User: The target is a Nif11 domain-containing protein from Chroococcales.

Target sequence: MDNTTQLTPEEIQHYRQQFKDYPEALDALDLIAETDGDLIKSAGLLAMETGVKIPTRAGEEDNILDKLAKKCRSIVCDDDFINDLMKDLLTVAVATLAAGGQIPISVATSVVIYLAKKGIKQWCQFNA

Starting minibinder: NPFLPPGNPAEQKETRDEALKILDGLKKEADDVVDDPKGMFEFAEKTKNLFKLQNKHKASGQIADADYDEVRNATLAFIEDAANRYRRAVAAAQ

The two are predicted to dock like this:
Amino acid sequence: MDNTTQLTPEEIQHYRQQFKDYPEALDALDLIAETDGDLIKSAGLLAMETGVKIPTRAGEEDNILDKLAKKCRSIVCDDDFINDLMKDLLTVAVATLAAGGQIPISVATSVVIYLAKKGIKQWCQFNA
Amino acid sequence: NPFLPPGNPAEQKETRDEALKILDGLKKEADDVVDDPKGMFEFAEKTKNLFKLQNKHKASGQIADADYDEVRNATLAFIEDAANRYRRAVAAAQ
Repeated sequence: MDNTTQLTPEEIQHYRQQFKDYPEALDALDLIAETDGDLIKSAGLLAMETGVKIPTRAGEEDNILDKLAKKCRSIVCDDDFINDLMKDLLTVAVATLAAGGQIPISVATSVVIYLAKKGIKQWCQFNA
Repeated sequence: NPFLPPGNPAEQKETRDEALKILDGLKKEADDVVDDPKGMFEFAEKTKNLFKLQNKHKASGQIADADYDEVRNATLAFIEDAANRYRRAVAAAQ
């Protein structure tokens, strides 16, 4: 499986420490753990539970995380957000993304982790 | 159980067919629940259990790798559709 969409148990523990004071983000990590670290499966389940629309007009080969990130691309590809993610300021990044009002904190957590693993500069270049 | 012997090809095909049958049942059930937030939460739990079953079968060799990919992708496509139908129902209720 693609390591940008899969978390090891060690990575899950690392992110739980980063988000230890952020309960809705921890809820996302709990579901990630329940799906054996699969960010795509967990993001899909979170979208069902929270009523988040997954865009169907994005490229048909995009995974759910790409579709959700593209939904929020004006925030995701803003220089300040990119800088926060590259500095590993993940709680700030999640809060910023959720503050845009398009996706809740739990879904934003999965998207931020995915972009951190994928490489946000690379992701934004391919989706410019 | 991850220590079960791998299935023979006929058993692997039966596992694939049963997984798709379970998914088809979920798709039909979805028509009755996408208007109801409590129903959608329970429905997401059923879908999570299907993913867990798929993972179990893959780990134990009870499903061929290509068939696992087919069932997983079909389940993800269904999730996408169900989430969008629920989103539309919530918007219509407001």

Reply: Every structure and outcome here reflects a computed view of the interface, not an experimental measurement.

User: What does methionine in place of the binder's Arg72 do?

Reply: It is disfavored by the calculation, so the starting design remains the parent. Neither version is placed reliably on the target, so contacts cannot explain this helix 3 mutation.

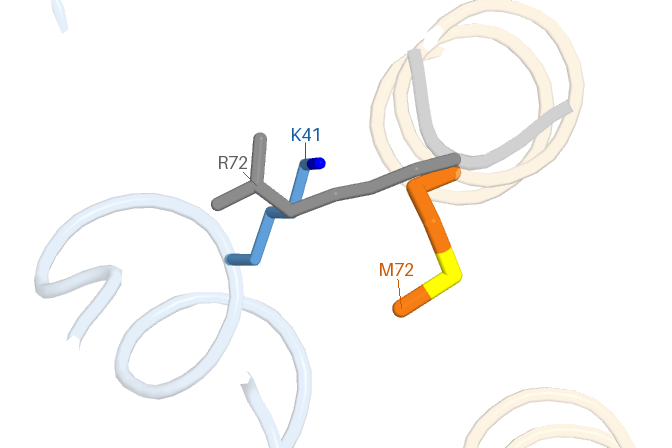
Methionine replacing Arg72 near target Lys41, with the old binder overlaid on the new pose (old side chain gray, new orange, target blue). Throughout, dashed lines are the polar contacts of just the one model drawn; a bond that most other predictions lack is treated as absent in the text.

User: And serine in place of Arg87?

Reply: The modelled interface improves greatly, and this becomes the parent. The binder now adopts a well-defined position, with Ser87 on helix 3 hydrogen-bonding to the backbone of target Gly51 and resting against Lys53. A long, positive arginine probably fits poorly beside that lysine.

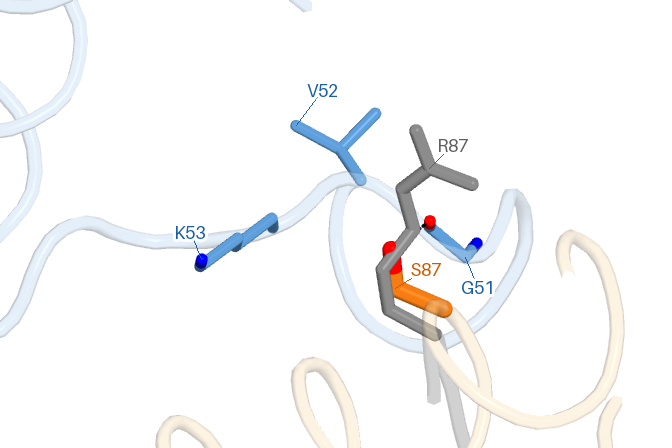
Serine replacing Arg87, with target Gly51, Val52 and Lys53.

User: What about threonine in place of Arg72?

Reply: This is predicted to strengthen binding and is kept. Arg72 forms a salt bridge with target Asp38 but lies against the positive Lys41. Threonine gives up the bridge and still touches Lys41, while binder Leu76 and Ile79 gain contacts with target Lys41 and Leu45, respectively. Relieving repulsion may help, but neutral methionine was disfavored on the earlier parent, so size or context may matter too.

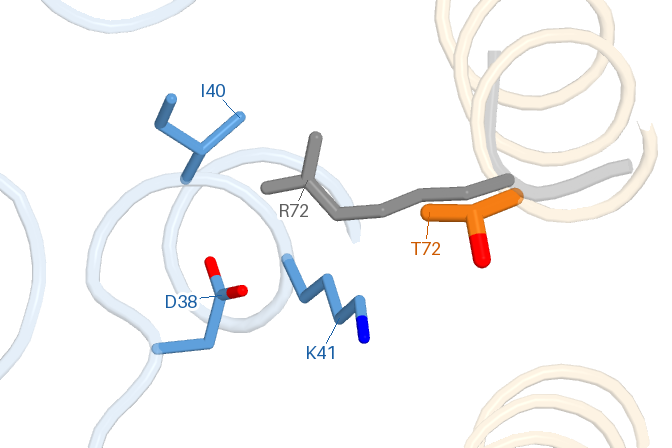
Threonine replacing Arg72, with target Asp38, Ile40 and Lys41.

User: How does glutamate in place of Met40 fare?

Reply: The modelled interface deteriorates sharply. Met40, on helix 2, lies against target Met48, whereas glutamate only grazes the stretch from Met48 to Gly51, and nearby packing rearranges. A charge seems ill suited to covering that nonpolar methionine.

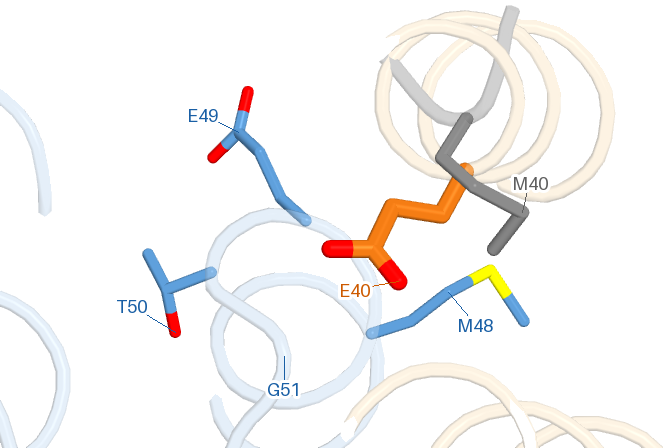
Glutamate replacing Met40, with target Met48 through Gly51.

User: Suppose a trial puts isoleucine in place of Phe51 and arginine in place of Glu80?

Reply: The pair is predicted to impair binding severely, leaving the binder's placement uncertain. In the parent, Phe51 on helix 2 covers target Lys41 and Leu45, while Glu80 on helix 3 meets Ile54 and Ile64 and pairs with Lys67. Losing the ring or reversing the charge could be responsible; this trial cannot separate them.

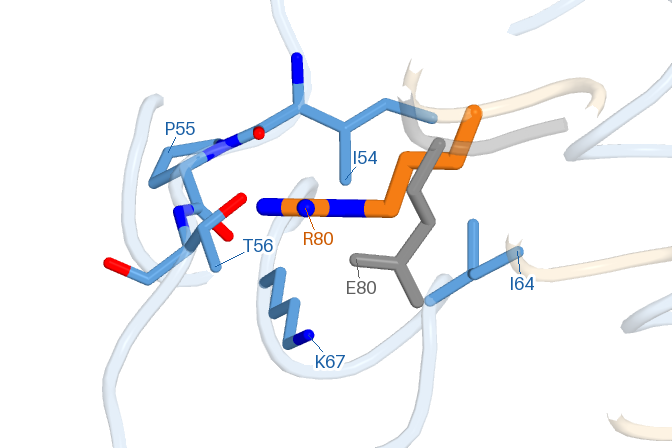
Arginine replacing Glu80, overlaid on the parent's pose, with target Ile54, Ile64 and Lys67.

User: What happens with serine in place of Ala83?

Reply: Predicted binding is essentially unchanged, so alanine stays. Serine preserves this helix 3 position's packing against target Met48 and Ile54 and adds hydrogen bonds to the backbone of Ala47 and Val52. These may merely repay the cost of taking a hydroxyl out of water.

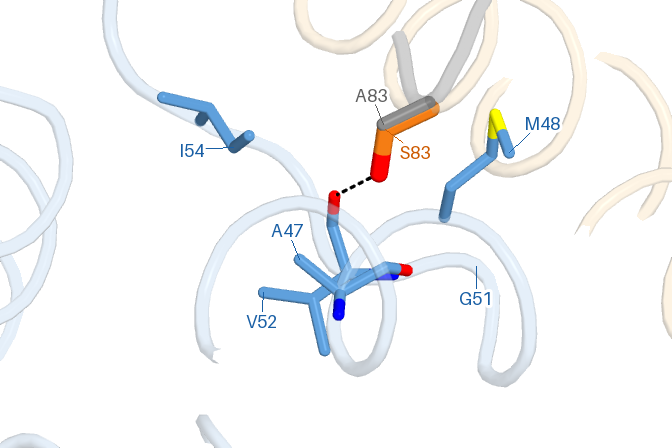
Serine replacing Ala83, with target Ala47, Met48, Val52 and Ile54.

User: And serine in place of Lys48?

Reply: It is predicted to weaken binding. From helix 2, the lysine forms a salt bridge with target Glu34 and lays its chain along Leu31 and Leu45. Serine seems too short for either job, and new packing between binder Lys52 and Glu34 does not compensate.

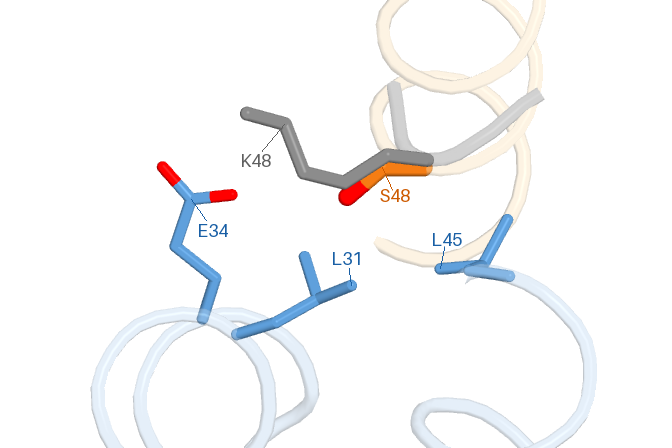
Serine replacing Lys48, with target Leu31, Glu34 and Leu45.

User: Does arginine in place of Phe41 matter?

Reply: The calculation shows no real preference, and the parent stands. On helix 2, packing against target Glu49 gives way to a salt bridge with it, apparently an even trade.

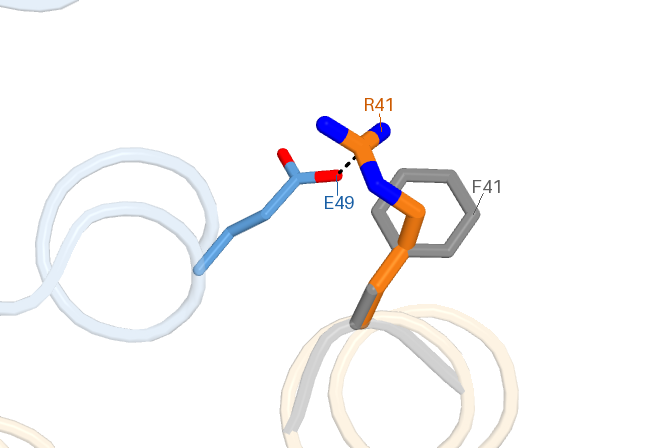
Arginine replacing Phe41, with target Glu49.

User: What about aspartate in place of Arg88?

Reply: The modelled interface is about as good, so the mutation is not kept. Arg88, on helix 3, has no lasting partner on the target. Aspartate pairs with target Lys53, which binder Asn84 now also touches, but water may screen that attraction.

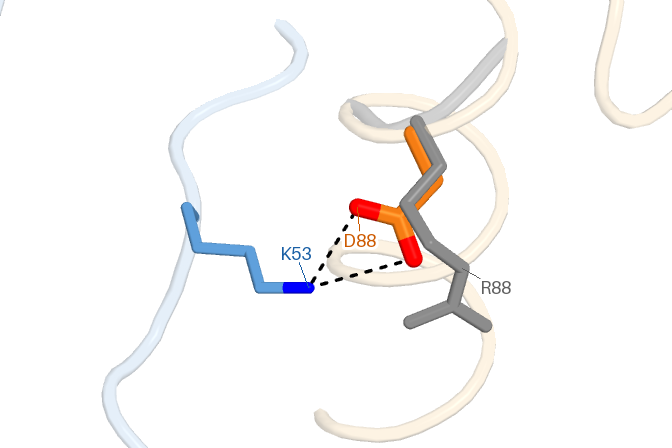
Aspartate replacing Arg88, with target Lys53.

User: How does tyrosine in place of Phe51 do?

Reply: The calculation disfavors it. Both rings contact target Lys41 and Leu45, but binder Leu76 shifts from Lys41 to target Ile64. The added hydroxyl may disturb a snug fit, though the contacts do not settle this.

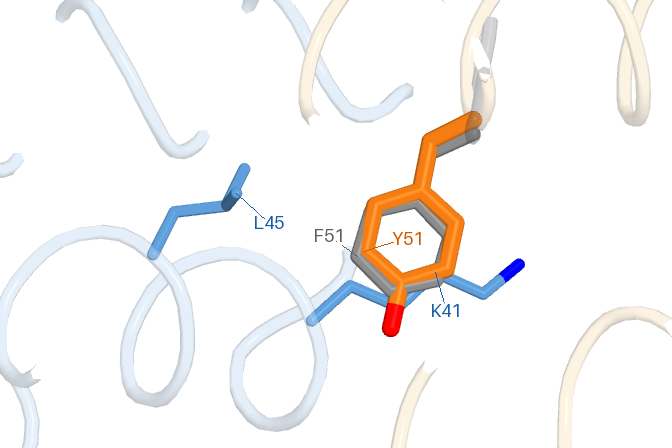
Tyrosine replacing Phe51, with target Lys41 and Leu45.

User: What comes of leucine in place of both Phe43 and Val90?

Reply: Together they are predicted to improve binding, giving a new parent. Leu43, on helix 2, retains the contact with target Met48, and Leu90, on helix 3, brushes Thr50 and Gly51 where valine has no regular contact. Binder Ala44 and Phe78 now meet Met48 as Thr47 leaves it. The fit around that methionine may be better, but neither mutation can be credited alone.

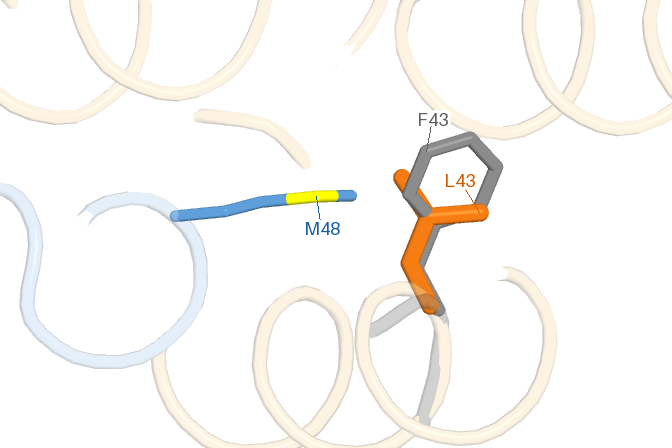
Leucine replacing Phe43, with target Met48.

User: And methionine in place of Ala44?

Reply: Predicted binding holds level, and alanine is retained. This helix 2 position keeps its contact with target Glu49 and exchanges Met48 for Leu45, so the added bulk seems only to relocate packing.

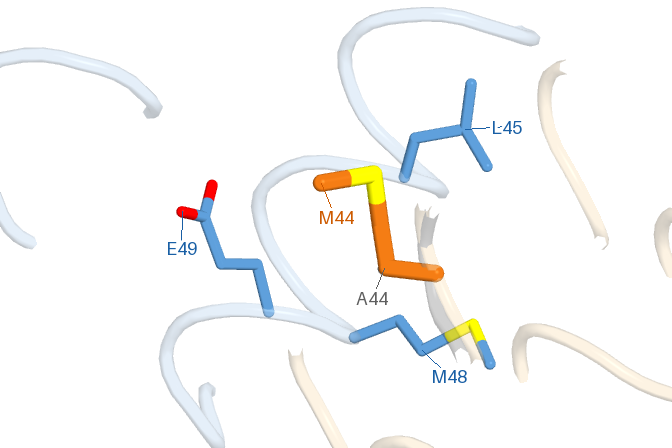
Methionine replacing Ala44, with target Leu45, Met48 and Glu49.

User: What does proline in place of Leu90 do?

Reply: The modelled interface deteriorates. The light touch on target Thr50 and Gly51 disappears, binder Ser87 loses its hydrogen bond to Gly51, and binder Ala83 parts from target Ala47 and Met48. Proline probably distorts helix 3, displacing its neighbors.

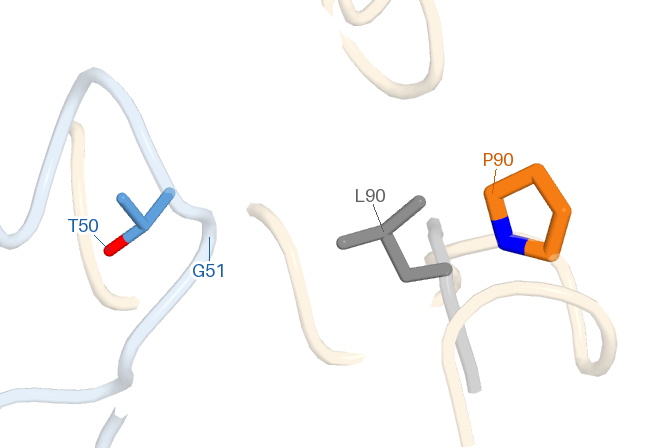
Proline replacing Leu90, with target Thr50 and Gly51.

User: How about aspartate in place of Asn55?

Reply: It is neutral in the calculation and is not adopted. Asn55, on helix 2, hydrogen-bonds to target Asp36 and Lys41. Aspartate makes a salt bridge with Lys41 but sits near the negative Asp36, and the effects plausibly cancel.

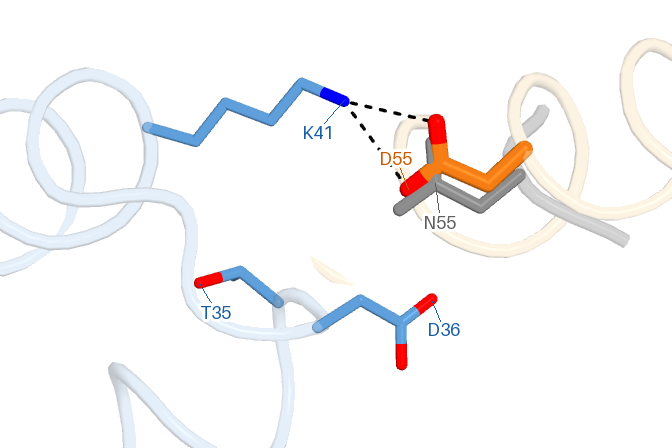
Aspartate replacing Asn55, with target Thr35, Asp36 and Lys41.

User: What of valine in place of Glu80, with methionine in place of Leu90?

Reply: Predicted binding hardly moves, so the parent stays. Val80 still meets target Ile54 and Ile64 but loses the Lys67 salt bridge, while Met90 skims Thr50 and Gly51 as leucine does. The bridge appears dispensable, unless methionine masks its loss.

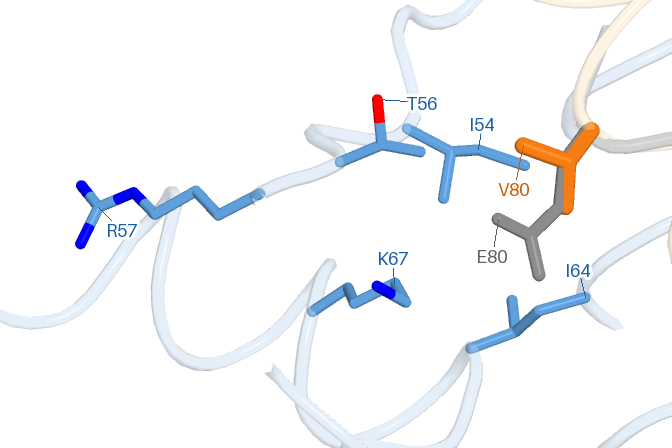
Valine replacing Glu80, with target Ile54, Ile64 and Lys67.

User: And glycine in place of Ala19?

Reply: The modelled interface is much the same, and the mutation is set aside. Neither residue at this helix 1 position makes lasting contact with the target.

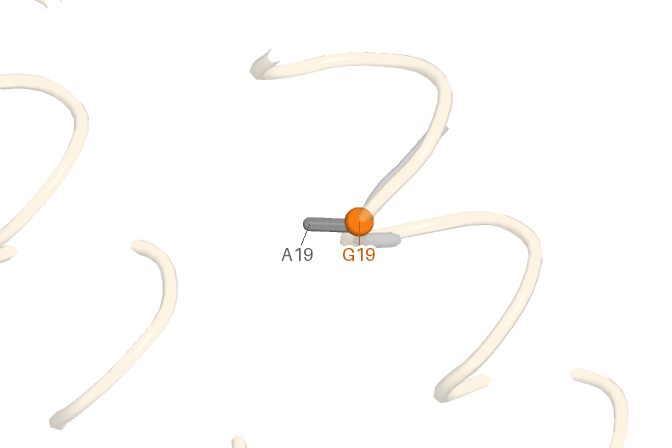
Glycine replacing Ala19, with no target residue near enough to draw.

User: What follows from arginine in place of both Thr47 and Lys52?

Reply: This is strongly disfavored by the calculation, and no dependable binding arrangement emerges. On the parent's helix 2, Thr47 rests against target Leu45 and Lys52 pairs with Glu34. Arginine could preserve that pairing, so crowding at position 47 is the likelier cause, though neither mutation is tested alone.

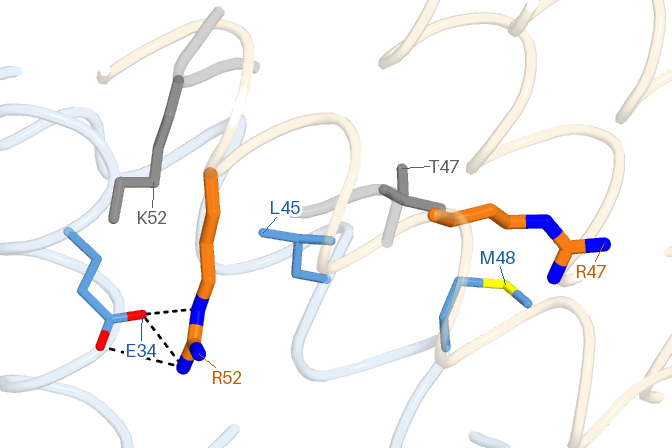
Arginines replacing Thr47 and Lys52, with target Glu34, Leu45 and Met48.

User: Which design comes out best overall?

Reply: The one with serine in place of Arg87, threonine in place of Arg72, and leucine in place of Phe43 and Val90. It is predicted to bind far better than the start, with a confidently modelled interface.

Its sequence: NPFLPPGNPAEQKETRDEALKILDGLKKEADDVVDDPKGMFELAEKTKNLFKLQNKHKASGQIADADYDEVTNATLAFIEDAANRYSRALAAAQ

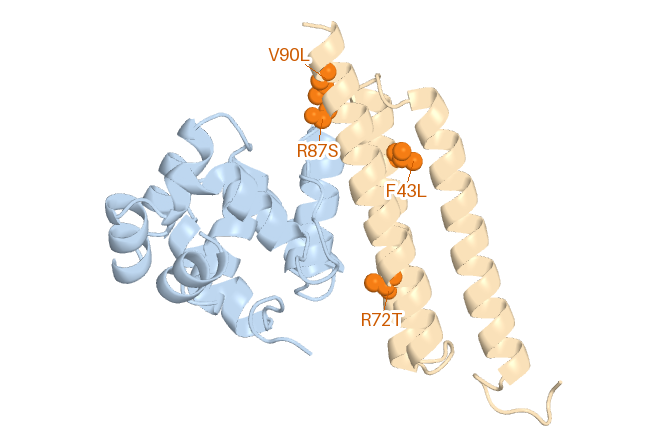
The whole final complex, with the target pale blue, the binder pale orange and side chains differing from the start as orange spheres.

User: What does this target want from a binder?

Reply: The predictions favor largely nonpolar packing from helices 2 and 3. Binder Met40, Leu43, Ala44, Phe78, Ile79, Ala82 and Ala83 surround target Met48, while binder Thr47, Phe51 and Leu76 cover the patch around Leu45 and Lys41.

Polar contacts complete the modelled site. Binder Lys48 and Lys52 pair with target Glu34, and binder Asn55 and Tyr68 hydrogen-bond to Lys41. Binder Asn84 and Ser87 hold the target loop's backbone at Ile54 and Gly51, and position 80 lies against target Ile54 and Ile64.

Near the target's Lys53 and Lys41, the calculation prefers small, uncharged side chains: serine at 87 above all, and threonine at 72. It disfavors glutamate at 40, shortening Lys48 to serine, tyrosine at 51 and proline at 90, as well as Ile51 with Arg80 and Arg47 with Arg52. Extra salt bridges or hydrogen bonds from positions 41, 55, 83 and 88 bring no predicted gain.